Designing a minibinder against an HNH nuclease domain

How does a small helical protein grip a surface that mixes large aromatic rings with charged groups? That is the problem posed by this site on an HNH nuclease domain-containing protein from the PVC group. Nonpolar side chains need covering, while any polar group buried along with them needs a partner to replace water. Each effect described here rests on assessing a predicted complex, so structures and outcomes alike are computed rather than measured.

The target sequence is: MYKHVLLDFQERKCFYCHDVLRGGIDVDHFIAWSRYPTDLGHNFVLAHPRCNNAKSDYLAAEQHLHKWAERNRLRSAELAERLRDANLPHENAASIRITEWAYEQVEKAHGQVWISDAEFQHLGVRWRELLVA

The starting binder, 75 residues long, is: RLGELFDRFPPFLRRLARGNSPVARRYRQRISQLSLEYIRALDAASPADVPAVRRRYERRFEAVKDEYLEAARRE

Folding the sequences together gives this model.
Amino acid sequence: MYKHVLLDFQERKCFYCHDVLRGGIDVDHFIAWSRYPTDLGHNFVLAHPRCNNAKSDYLAAEQHLHKWAERNRLRSAELAERLRDANLPHENAASIRITEWAYEQVEKAHGQVWISDAEFQHLGVRWRELLVA
Amino acid sequence: RLGELFDRFPPFLRRLARGNSPVARRYRQRISQLSLEYIRALDAASPADVPAVRRRYERRFEAVKDEYLEAARRE
Repeated sequence: MYKHVLLDFQERKCFYCHDVLRGGIDVDHFIAWSRYPTDLGHNFVLAHPRCNNAKSDYLAAEQHLHKWAERNRLRSAELAERLRDANLPHENAASIRITEWAYEQVEKAHGQVWISDAEFQHLGVRWRELLVA
Repeated sequence: RLGELFDRFPPFLRRLARGNSPVARRYRQRISQLSLEYIRALDAASPADVPAVRRRYERRFEAVKDEYLEAARRE
């Protein structure tokens, strides 16, 4: 189950706001299913329902993208092993390619990305560096 | 390239993502599995074969969409 694996990786804190996860916990698609219909483990994070609802199907701002990319890059083997042991589907490379595609679409549209609550910012021009570095 | 297939289906995907019925849940699972197969097929394909893989999966996704719409109408 994704929740148990991700709780350990997030030290039982919300992916977006970093406050402790106590009661309700959402397993959230980092790239919304409605943007790309996949349930790969590398695309999941844990968040408060409030944060998840506020983010909706928007793309997350660069600070969130950076954390997501670092988790998947720096702890790639550990995360893959935990997901495999839990019998959860996962493909890190595919998850990165899907994320890159989604951010390209927002870049082309000159769109905004979600920071927190009702705060948004325009997608910067250097977001690709966060996925490869 | 990878996401070109899903540029054509946004309203359908939004509808399916929000569905709460057993039919909606079943077809979310089918679409999720098909998208994983698509990614794997693209990864295995030579550059010359990519257009054929894309066309094959376009047809498969259209068929699943049509099946869902029919099943949801009867529900």

The target presents Trp33, Ser34 and Arg35 on a helix, then a loop running from Tyr36 to Leu40. Another helical stretch supplies Ala94, Arg97, Ile98, Trp101 and Gln105, and Asp57 and Glu91 lie in loops. The binder, our initial lead, meets them with its N-terminal loop and first two helices. Replacements are always in the binder.

The first candidate combines Leu2 to Ser, in the loop, with Asp7 to Phe, in helix 1. Leu2 rests against the target's Tyr36, Arg97 and Ile98, while Asp7 only grazes Trp101 and Gln105. The pair is predicted to be neutral and is not kept. Ser2 has no steady partner, but Phe7 reaches the target's Tyr36, so a loss and a gain may cancel.

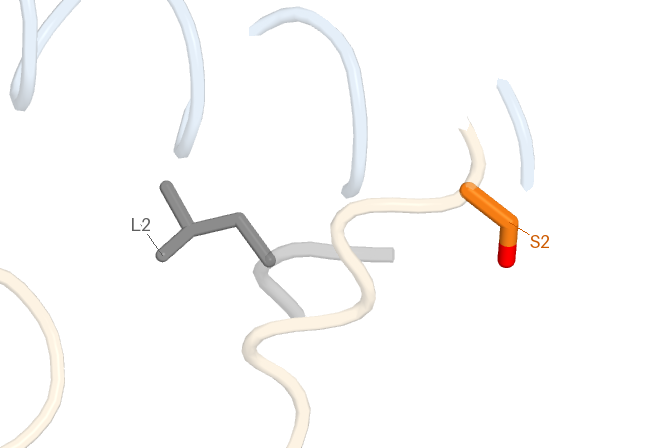
Leu2 to Ser, with the old binder overlaid on the new pose; close-ups show old side chains in gray, new ones in orange and target residues in blue, though none is near enough here. These views use one predicted model apiece and draw its polar contacts as dashes; a bond that most other predictions lack is treated as absent in the text.

Next come Phe6 to Tyr and Asp7 to Asn in helix 1, with Ser32 to Ala in helix 2. Phe6 covers the target's Tyr36 and Pro37, Asp7 is peripheral, and Ser32 hydrogen-bonds to Trp33 and Asp39. This candidate scores below the current lead, and its placement is too uncertain to read contacts. Alanine lacks serine's hydrogen-bonding hydroxyl, which is one possible cause.

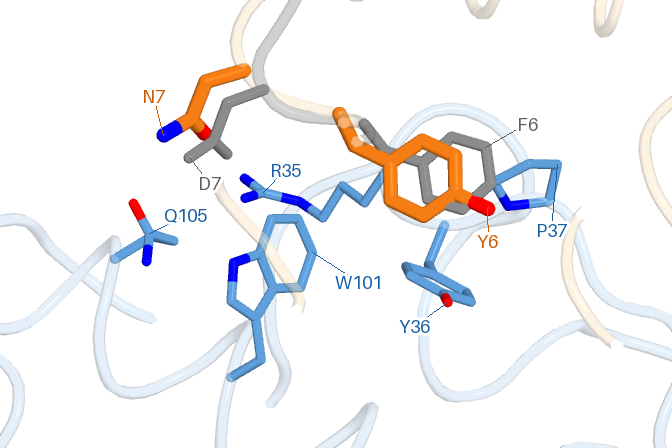
Phe6 to Tyr and Asp7 to Asn, with the target's Arg35, Tyr36, Pro37, Trp101 and Gln105.

Leu2 to Phe enlarges the residue lying on the target's Tyr36, Arg97 and Ile98. It comes with Pro10 to Arg and Phe12 to Tyr, at helix 1 positions that make no steady target contact. The combination is predicted to be beneficial, and all three replacements enter the current lead. Phe2 keeps leucine's partners, and Tyr12 stays uninvolved. Arg10 lies along the target's Arg35, despite their like charges, and forms a salt bridge with Asp57. Either the broader ring or the new ion pair could be responsible.

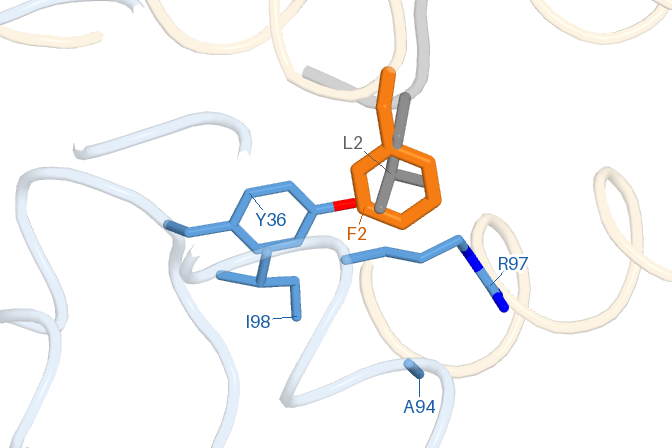
Leu2 to Phe, with the target's Tyr36, Ala94, Arg97 and Ile98.

Another candidate carries Phe2 to Val, Gly3 to Ile and Arg10 to Leu. Phe2 and Arg10 hold the contacts just described, and Gly3, in the loop, brushes the target's Tyr36 and Trp101. It scores below the current lead. Val2 shifts to the target's Trp101, Ile3 meets Gln105 and Leu10 touches Ser34, apparently a poor exchange for the original packing and salt bridge.

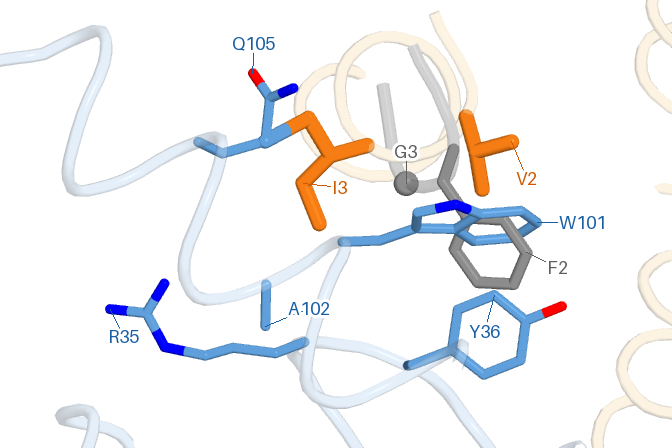
Phe2 to Val and Gly3 to Ile, old binder overlaid on the new pose, with the target's Arg35, Tyr36, Trp101, Ala102 and Gln105.

Arg10 to Asp reverses the charge facing the target's Asp57. Alongside it, Ser35 to Asn alters a helix 2 residue that sits against the target's Pro37 and hydrogen-bonds to its backbone. The prediction is strongly deleterious, with no reliable binding arrangement. Repulsion between aspartates and crowding at the proline are both plausible.

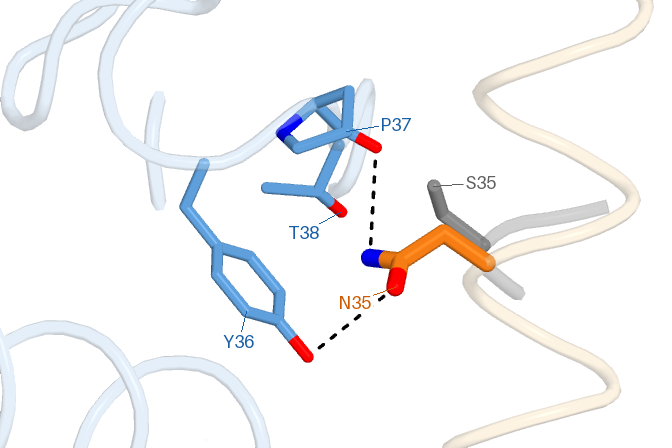
Ser35 to Asn, with the target's Tyr36, Pro37 and Thr38.

Ile39 to Leu reshapes a helix 2 side chain leaning on the target's Tyr36. The candidate scores about level with the current lead, so isoleucine stays. Leu39 touches both Tyr36 and Ala94, suggesting that either aliphatic shape will serve.

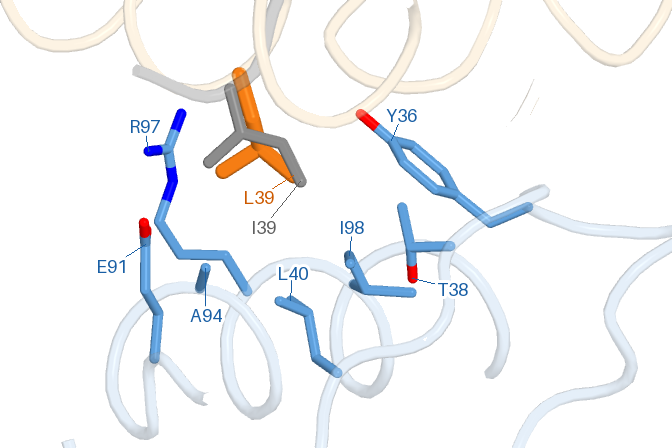
Ile39 to Leu, with the target's Tyr36, Thr38, Leu40, Glu91, Ala94, Arg97 and Ile98.

Now take Phe2 to Trp, Leu13 to Asn and Arg28 to Ser. Phe2 occupies the target's Tyr36 patch, Leu13 in helix 1 spans Trp33, Ser34 and Pro37, and Arg28 in helix 2 flanks Trp33. Together they score far below the current lead. Trp2 and Ser28 retain their predecessors' partners, but Asn13 loses Pro37. A polar amide may suit this largely nonpolar spot badly, though its effect is not isolated.

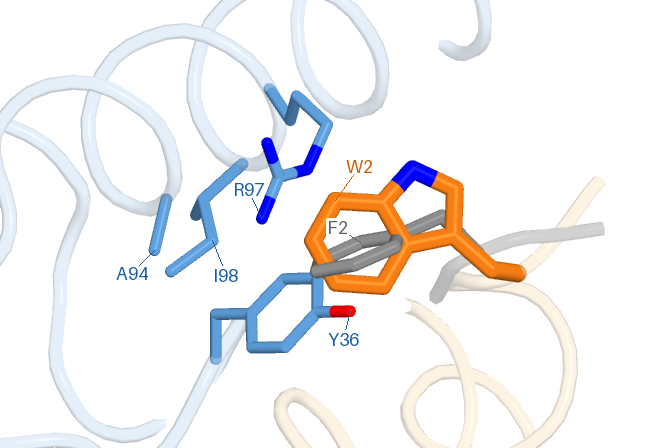
Phe2 to Trp, with the target's Tyr36, Ala94, Arg97 and Ile98.

Leu13 to Phe, Ser32 to Asp and Ile39 to Val change residues contacting, respectively, the target's Trp33, Ser34 and Pro37, its Trp33 and Asp39, and its Tyr36. This set is predicted to be strongly deleterious. Phe13 and Val39 preserve the old contacts. Asp32 trades the Trp33 hydrogen bond for bonds to Thr38 and the Asp39 backbone, but puts its negative charge beside Asp39, a likely penalty.

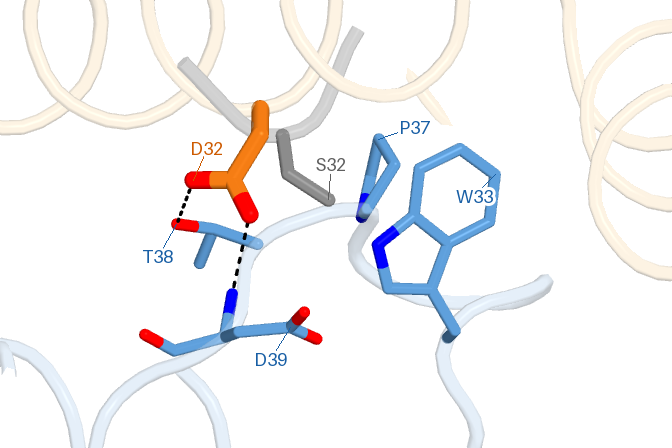
Ser32 to Asp, with the target's Trp33, Pro37, Thr38 and Asp39.

Leu13 to Ile, Arg28 to Tyr and Ser35 to Phe together rework the binder's hold on the target's Trp33 and Pro37. The result scores far below the current lead and yields no trustworthy pose. Phe35 cannot make serine's hydrogen bond and needs much more room, but the other replacements may contribute too.

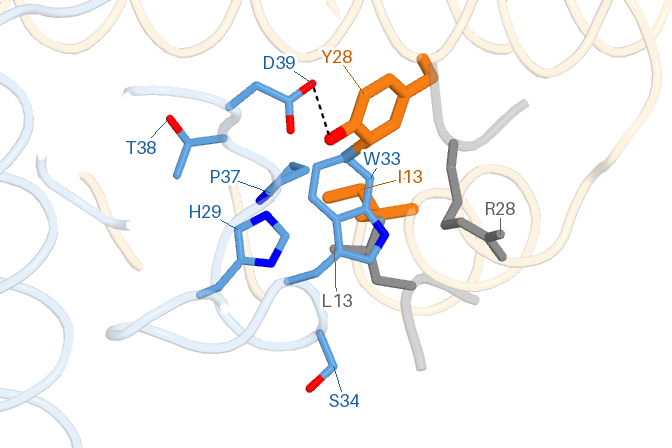
Leu13 to Ile and Arg28 to Tyr, with the target's His29, Trp33, Ser34, Pro37, Thr38 and Asp39.

Phe6 to His changes the ring over the target's Tyr36 and Pro37, Arg10 to Val changes the partner of Asp57, and Leu69 to Glu lies in helix 3, outside the interface. The predicted effect is deleterious. His6 keeps both contacts and Glu69 makes none, while Val10 merely skims the target's Ser34. The missing salt bridge is a reasonable suspect, as is histidine's greater polarity.

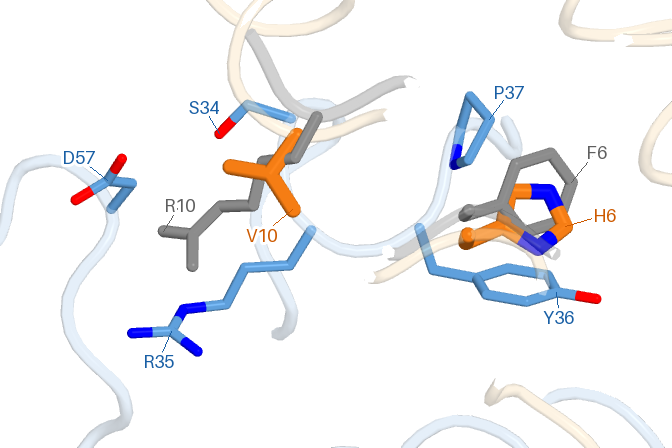
Phe6 to His and Arg10 to Val, with the target's Ser34, Arg35, Tyr36, Pro37 and Asp57.

Ser32 to Glu, made alone, lengthens the residue that hydrogen-bonds to the target's Trp33 and Asp39. It scores below the current lead. Glu32 still bonds to Trp33 but now presses against Asp39. As with aspartate, two neighboring carboxylates probably cost more than the extra packing repays.

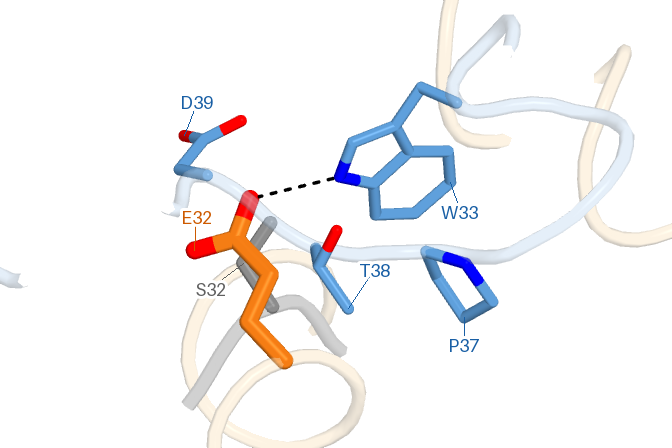
Ser32 to Glu, with the target's Trp33, Pro37, Thr38 and Asp39.

Arg10 to Trp, also alone, changes the residue that lies along the target's Arg35 and pairs with Asp57. This replacement is predicted to be deleterious. The indole still meets Arg35, but the salt bridge is gone, which implies that arginine offers more here than surface to pack against.

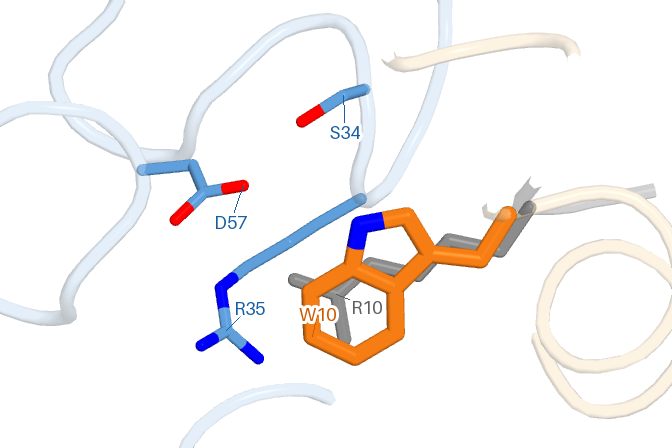
Arg10 to Trp, with the target's Ser34, Arg35 and Asp57.

Asp7 to Leu revisits the helix 1 position that just reaches the target's Trp101 and Gln105. The candidate scores far above the current lead and takes its place. Leu7 settles against both residues, and this single replacement earns the credit. A hydrocarbon side chain can presumably cover the indole without the cost of stripping water from a carboxylate.

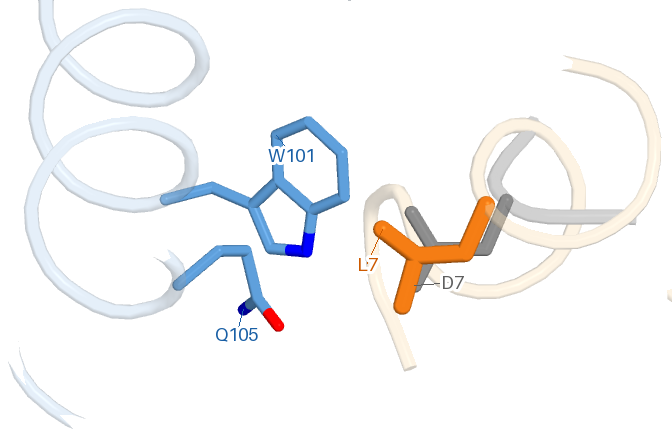
Asp7 to Leu, with the target's Trp101 and Gln105.

Arg1 to Gln, in the loop, and Val64 to Leu, in helix 3, involve residues with no steady target contact. The pair is predicted to be beneficial, and both are carried forward. Neither new residue engages the target. Elsewhere, the binder's Phe2 gains Trp101 and its Ser32 gains Thr38, while Leu7 leaves Gln105. Direct contacts at the replaced positions do not explain the gain.

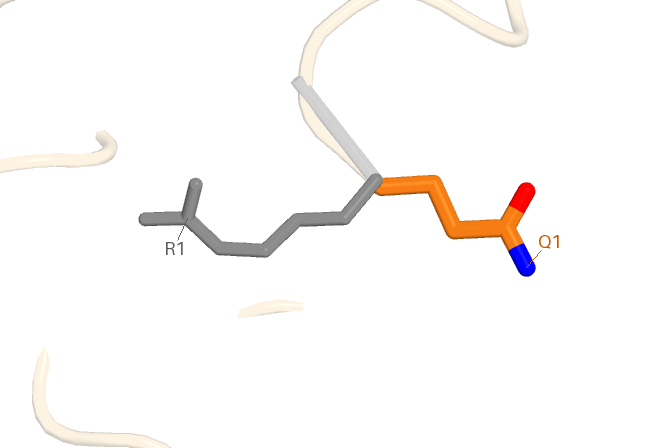
Arg1 to Gln, with no target residue near enough to draw.

Arg10 to Tyr is paired with Arg28 to Leu, replacing the arginines that meet the target's Arg35 and Asp57, and its Trp33, respectively. This candidate scores far below the current lead. Tyr10 touches the target's Ser34 and Arg35 and hydrogen-bonds to Asp57, while Leu28 stays on Trp33. A neutral hydrogen bond may be a weak substitute for the ion pair, and leucine cannot offer the indole a positive charge.

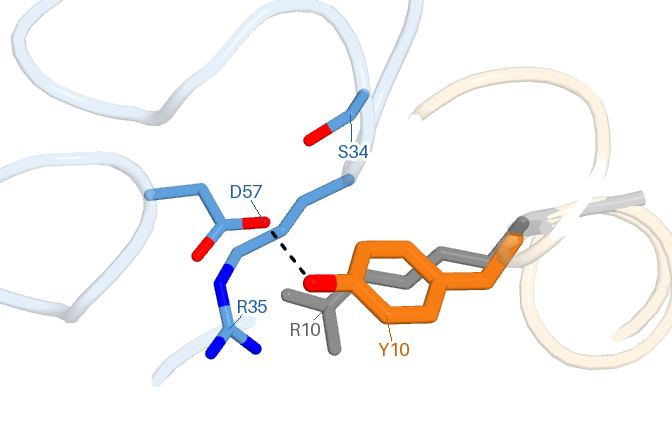
Arg10 to Tyr, with the target's Ser34, Arg35 and Asp57.

Leu13 to Ala shortens the side chain spanning the target's Trp33, Ser34 and Pro37. With it come Arg40 to Ile and Asp43 to Ser, at helix 2 residues that form salt bridges with the target's Glu91 and Arg97. The combination is predicted to be strongly deleterious. Ala13 no longer reaches Pro37 and both bridges vanish, so lost packing and lost charge pairing could share the blame.

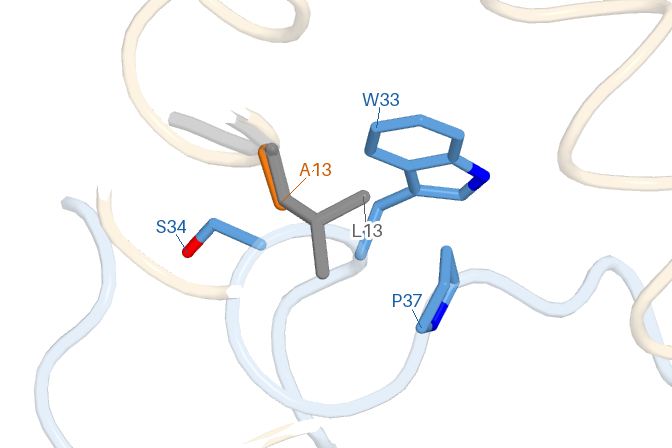
Leu13 to Ala, with the target's Trp33, Ser34 and Pro37.

The best design overall carries Arg1 to Gln, Leu2 to Phe, Asp7 to Leu, Pro10 to Arg, Phe12 to Tyr and Val64 to Leu. It scores far above the start, with a confidently predicted interface.

Its sequence is: QFGELFLRFRPYLRRLARGNSPVARRYRQRISQLSLEYIRALDAASPADVPAVRRRYERRFEALKDEYLEAARRE

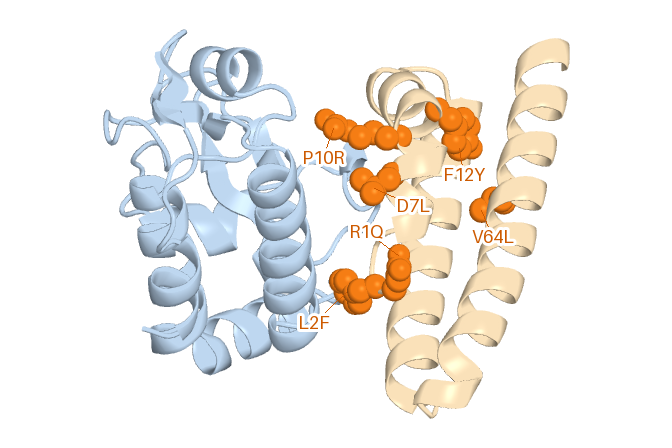
The final complex, with the target in pale blue, the binder in pale orange and side chains that differ from the start as orange spheres.

For this target, the predictions favor nonpolar cover for the aromatic rings, bordered by matched charges. The binder's Phe2, Phe6 and Ile39 surround the target's Tyr36, with leucine equally acceptable at 39. Leu7 on the target's Trp101 is the clearest single gain. The binder's Leu13, Leu16, Ala17, Arg28 and Ile31 enclose the target's Trp33, and every candidate altering Leu13 or Arg28 scores lower, though always with other replacements present.

Among the binder's polar positions, the predictions favor small hydroxyls at 32 and 35, bonding to the target's Trp33, Asp39 and Pro37 backbone. They favor arginine at 10 facing the target's Asp57, which the binder's Arg14 also reaches, and, less certainly, Arg40 and Asp43 opposite the target's Glu91 and Arg97. They argue against an acid at 7 or 32, against giving up the positive charge at 10 and, tentatively, against extra bulk at 35.